Mutating a minibinder against a DUF4145 domain-containing protein

The target is a DUF4145 domain-containing protein. Its binding site spans helical surfaces and neighbouring loops, with a mixture of nonpolar, polar and charged side chains.

Target sequence: MPATPDARWTQFQEPTEPGLVKGSIVSFDGLERVAASWPEILPAELDHGTASLLRTARSLFVHAWFDYEFLAIACLTALQAVEAAVRDLYPEASKVPFARLVQRARTQGVLSEAMADLADTAVELRNLVAHPEQLVAFSPGMAESVLENSHRLVAVLAASLRERDDRHKQPPLQSDE

Starting binder, 72 residues: KLKIIKKIIYIFLKFSMKKNKESKDNPNSEERFFYNDGGYYDALEFIKFNGLDDEDREELEKFIKEIIEEFR

Initially, binder helix 1 lies along target L118, T121, E124 and L128, while helix 2 meets target F12 and the stretch from V136 to M142. All structures and binding outcomes here are predicted, not measured. Each variant is made from the running best, which is replaced only when a variant improves on it.

The complex with the binder bearing F15Y and F49V is likely tighter than the starting one. In helix 1, Y15 keeps target L118 but loses T121. In helix 2, the smaller V49 stays against target F12, Y68 and S139, exchanging P140 for A137. The binder also moves, and neither mutation can be credited alone. Both carry forward.

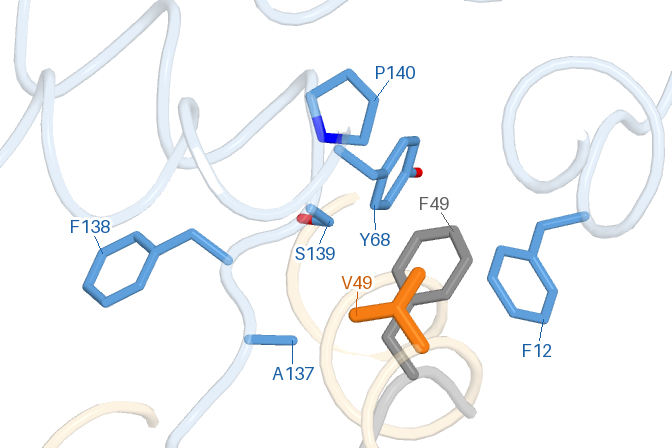
F49V, with the old side chain in gray, the new in orange, and target residues including F12, Y68 and A137 in blue. Dashes in these pictures mark polar contacts in a single prediction; the text follows the consensus of the predictions, so the two can differ.

The model suggests that I4T with I11L, both in helix 1, leaves affinity higher than before. T4 still touches target Q134, and L11 keeps target E124 and L125 while giving up T121. The binder resettles, bringing its I8 to target L128, K14 to T121 and Y15 to L79, so better seating of the helix may explain the gain. Both mutations are kept.

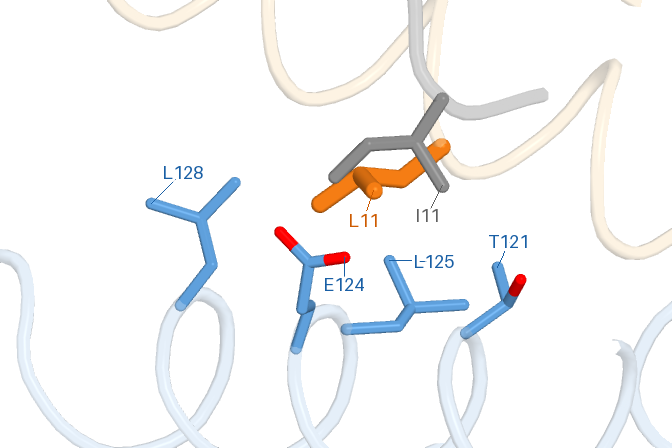
I11L beside target T121, E124, L125 and L128.

The next change is K48D in helix 2, and the predicted hold is looser. Lysine rests against target F12, which the short aspartate hardly reaches, suggesting that lysine's methylene chain usefully covers the ring. The binder shifts, and its Y15 leaves target L79 and A122. K48 stays.

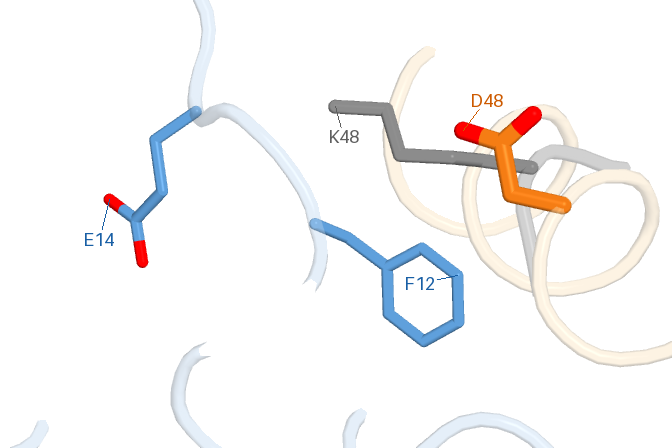
K48D near target F12 and E14.

Binding after D42L and K48W is predicted to be weaker. In helix 2, D42 forms a salt bridge with target K22 and hydrogen bonds with S145 and, through backbone, S139. Leucine retains none of these, and W48 only grazes target F12 and T16. Either loss could matter, and the pair is dropped.

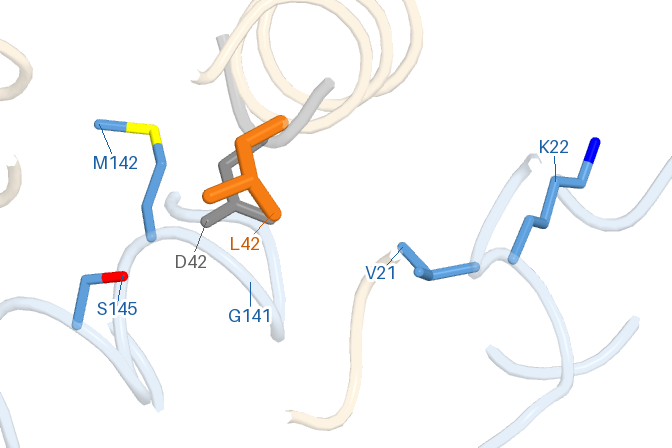
D42L with target K22, G141, M142 and S145.

For L11F, the model returns essentially unaltered binding. The ring adds target T121 and L128 to leucine's contacts with E124 and L125, but the binder moves and its K18 loses a salt bridge to target E148. These effects may cancel, and L11 remains.

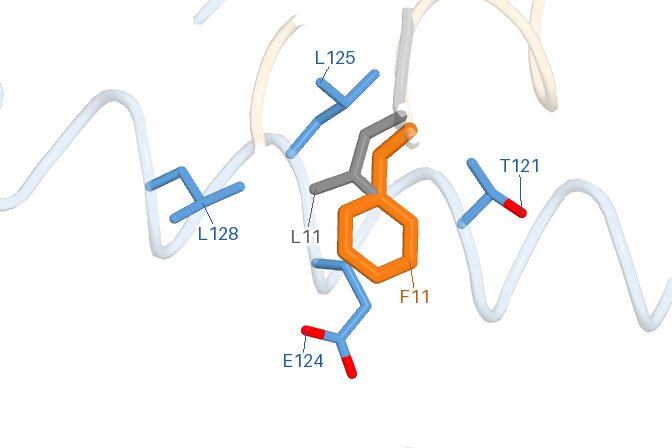
L11F among target T121, E124, L125 and L128.

The binder carrying T4D and E45L is expected to match the running best. D4 adds a hydrogen bond to target Q134, and L45 in helix 2 reaches target F12 as well as S139. Losses elsewhere, including the bridge from binder K18 to target E148, may offset this. Neither mutation is adopted.

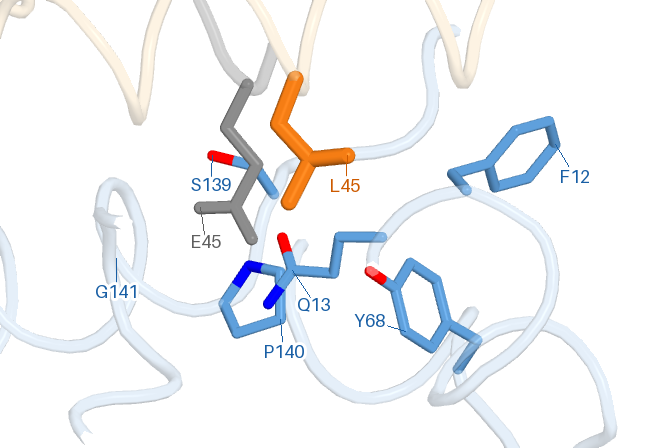
E45L near target F12, S139 and P140.

With F33D and V49I, the complex is likely about as tight as with the running best. Binder loop residue 33 lets go of target A114 and M115, while the larger I49 adds target F138 and S139. The mutations could be individually neutral or compensating, and neither is kept.

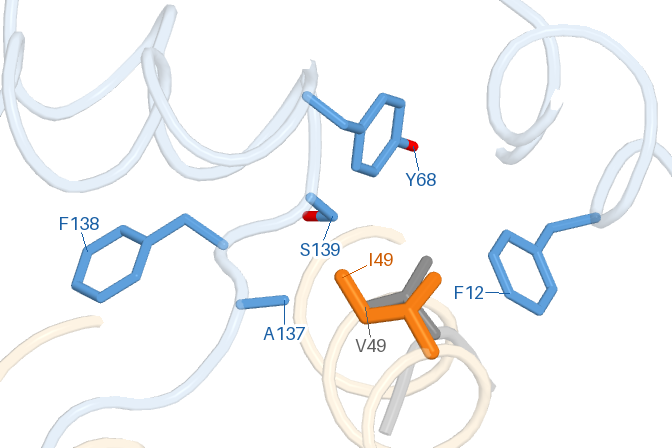
V49I beside target F12, A137, F138 and S139.

The model suggests that S16Q in helix 1 lowers affinity. Serine only brushes target S145 and N149, and glutamine only S145, so direct contacts explain little. The longer side chain may disturb the helix's seating, since binder K14 leaves target T121 and Y15 leaves L79 and A122. S16 is retained.

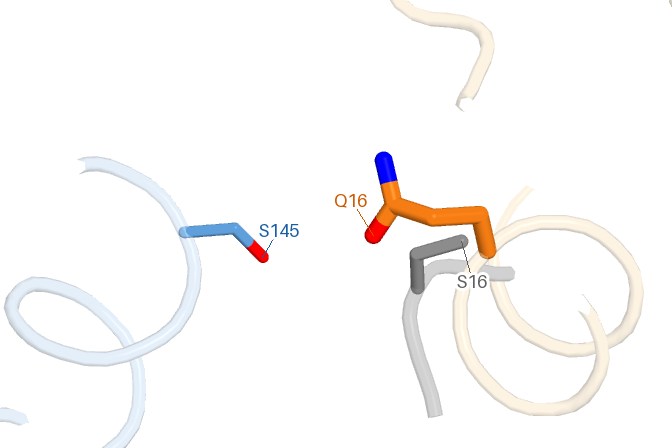
S16Q near target S145, with the old binder superimposed on the new pose.

The next variant combines F12K, M17K and D42N, and its computed hold is looser. Binder F12 lies against target M142, S145 and V146, whereas lysine keeps only M142. Binder residue 17 loses a backbone hydrogen bond to target N149, and neutral N42 loses aspartate's salt bridge and hydrogen bonds. The causes cannot be separated, and all are discarded.

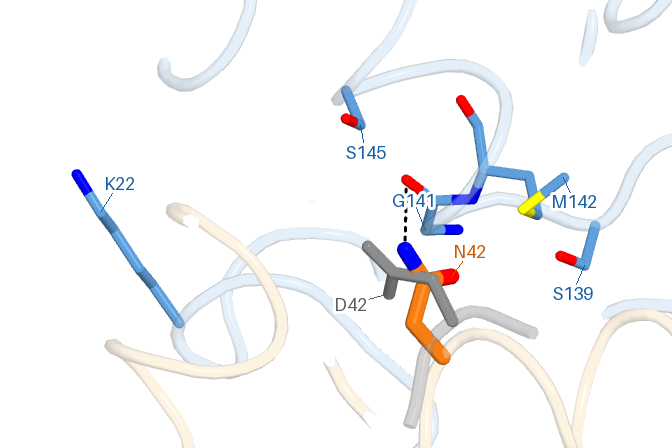
D42N with target K22, S139, G141 and S145.

Binding after F12D and N50A is predicted to be much weaker. The model cannot place this binder reliably, so its new contacts are unknown. Plausibly, a short carboxylate suits target M142 and V146 poorly, while alanine cannot reproduce the hydrogen bond from binder N50 to the backbone of target A137. The running best stands.

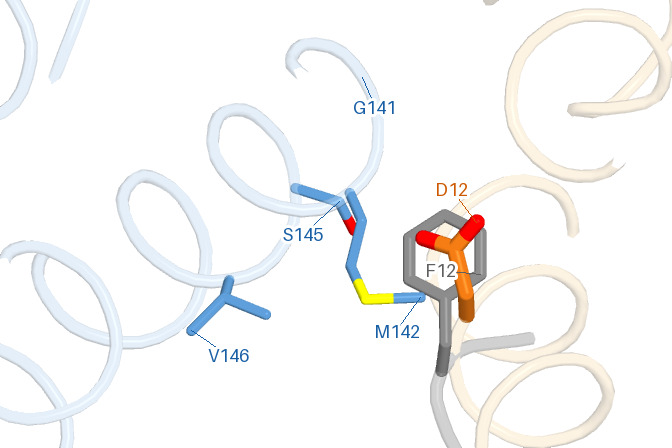
F12D with target M142, S145 and V146.

For F12R, F33Y and G38A, modelled binding is about unchanged. R12 keeps target M142 and S145 but loses V146, and binder loop residues Y33 and A38 make no lasting contact. Position 12 therefore need not be aromatic in this combination, perhaps because arginine's long chain and flat tip partly replace the ring. None carries forward.

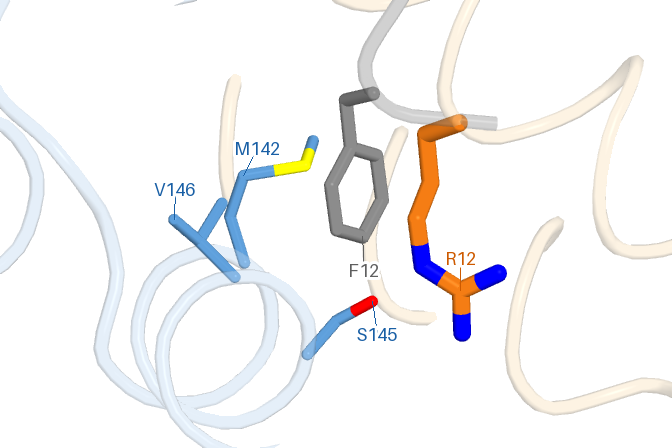
F12R beside target M142, S145 and V146.

The binder carrying F33M and F46Y is expected to fall far below the running best. M33 loses target A114 and M115, while Y46 in helix 2 keeps target V136, A137 and M142 and adds F138. The binder shifts, taking its Y15 off target L79. Earlier variants tolerate the loss at position 33, so a hydroxyl in this largely nonpolar patch is the likelier cause, though it is not tested alone. Both are dropped.

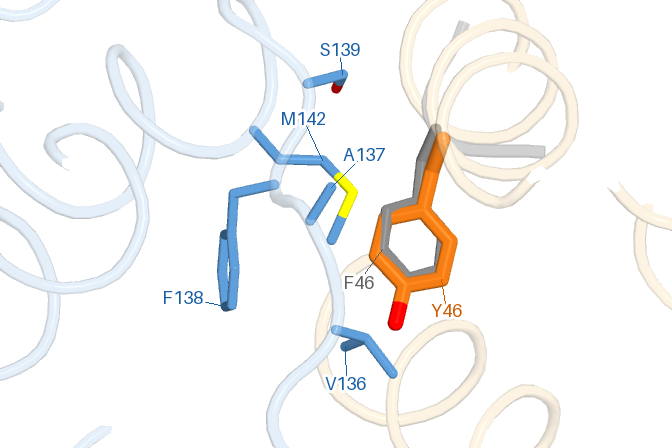
F46Y among target V136, A137, F138 and M142.

With K14R, K18I and K19A in helix 1, the complex is likely tighter. R14 adds a hydrogen bond to target T121. I18 trades lysine's salt bridge with target E148 for contact with A114, D117 and L118, and A19 meets target N149 where lysine had no steady partner. As the binder moves, its N36 gains a hydrogen bond to target S145. Closer packing may outweigh the lost charge pair, and all three join the running best.

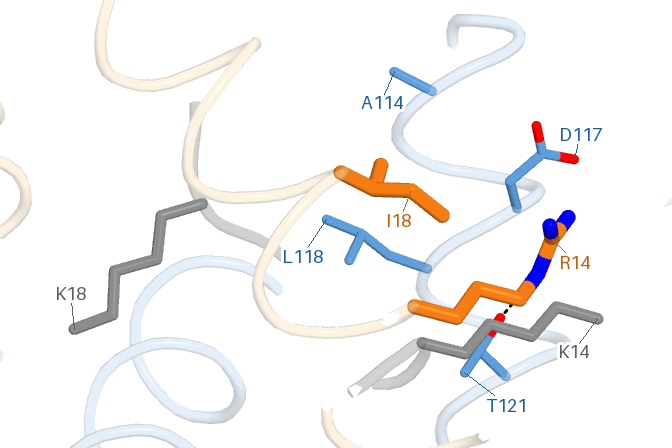
K18I and K14R with target A114, D117, L118 and T121, with the old binder superimposed on the new pose.

The model suggests that R14Q with A19Q leaves affinity far lower. Q14 loses the hydrogen bond to target T121 and scarcely reaches it. Q19 gains one to target N149, but binder N36 loses its bond to target S145. Reduced reach at 14 or added bulk at 19 may be responsible, although the contacts hardly explain so large a drop. R14 and A19 stay.

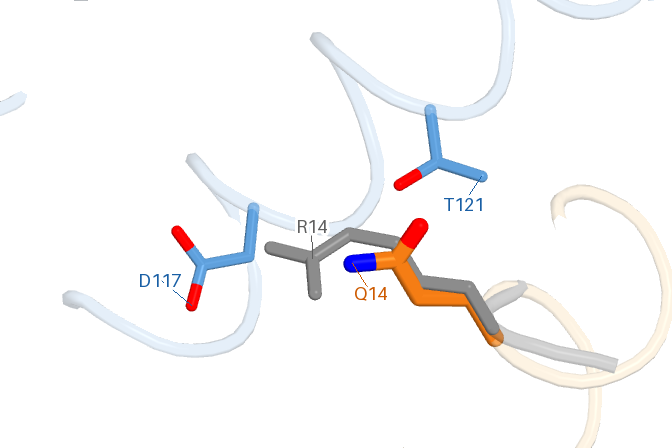
R14Q near target D117 and T121.

The next change is K48Y with N50A, and the predicted hold is looser. Y48 only skims target F12 and T16, much as tryptophan does. A50 gives up asparagine's contact with target V136 and its hydrogen bond to the A137 backbone. Both losses plausibly loosen helix 2, and neither mutation is kept.

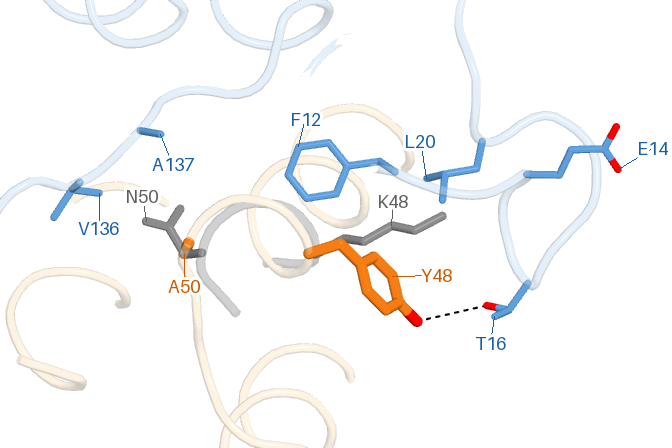
K48Y and N50A with target F12, T16, V136 and A137.

Binding after E22I in helix 1 is predicted to be stronger. Both side chains touch target A114 and M115, but isoleucine probably suits these nonpolar partners better than a carboxylate, which is costly to remove from water. Binder E45 also gains target P140. This mutation carries forward.

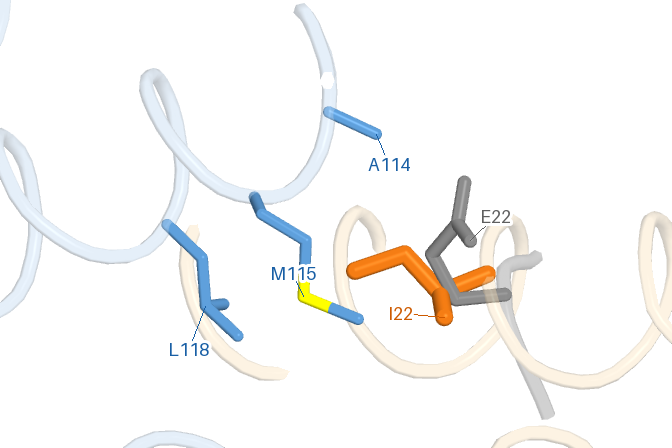
E22I beside target A114, M115 and L118.

For I8L in helix 1, computed binding is about the same. Leucine keeps target L128 and F138 but loses V136, and binder F46 loses target F138. Either isomer appears to cover this nonpolar surface adequately, and I8 remains.

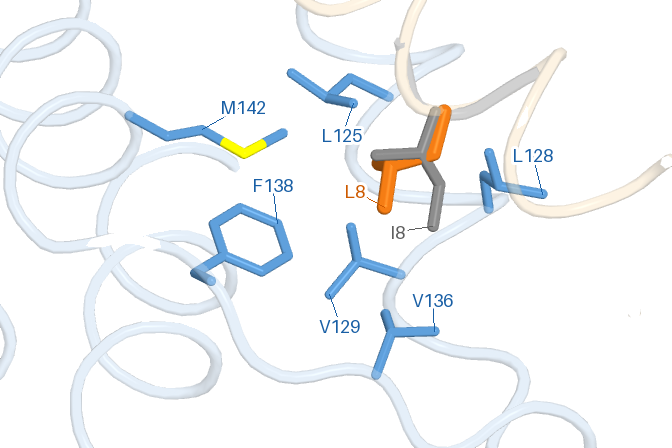
I8L among target L128, V136 and F138.

The best design overall carries I4T, I11L, K14R, F15Y, K18I, K19A, E22I and F49V, and is predicted to bind far better than the start.

Its sequence: KLKTIKKIIYLFLRYSMIANKISKDNPNSEERFFYNDGGYYDALEFIKVNGLDDEDREELEKFIKEIIEEFR

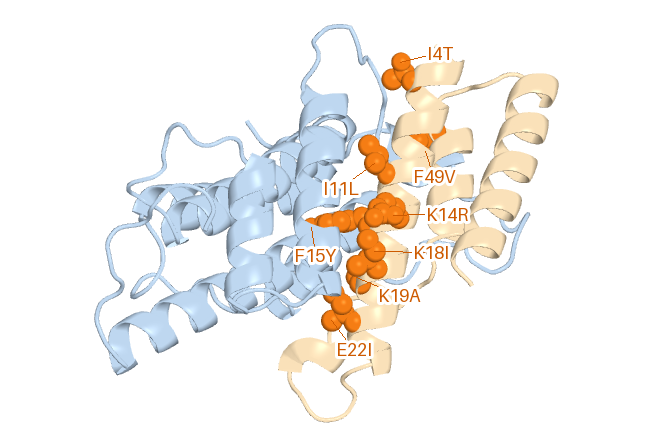
The final complex, with the target pale blue, the binder pale orange and the mutated side chains as orange spheres.

The predictions favor a largely nonpolar face on helix 1. Binder I8 and L11 cover the area around target L125 and L128, binder F12 meets M142 and V146, and I18 and I22 extend over A114, M115 and L118. Binder Y15 sits among target L79, L118 and V146 and hydrogen bonds to S150. Long, hydrogen-bonding R14 and small residues at 16 and 19 complete the favored combination. In the binder's loop, F34 and Y35 lie against the target helix around N149, though no variant tests them.

On helix 2, the predictions favor phenylalanine at 46, valine or isoleucine at 49, and lysine at 48 against target F12, with D42 and N50 hydrogen bonding to the target loop at S139 and A137. They disfavor aspartate at 48 and glutamine at 16. On the less certain evidence of combined mutations, they also argue against aspartate at 12, tyrosine at 46, glutamines at 14 and 19, large rings at 48, and replacing D42 or N50.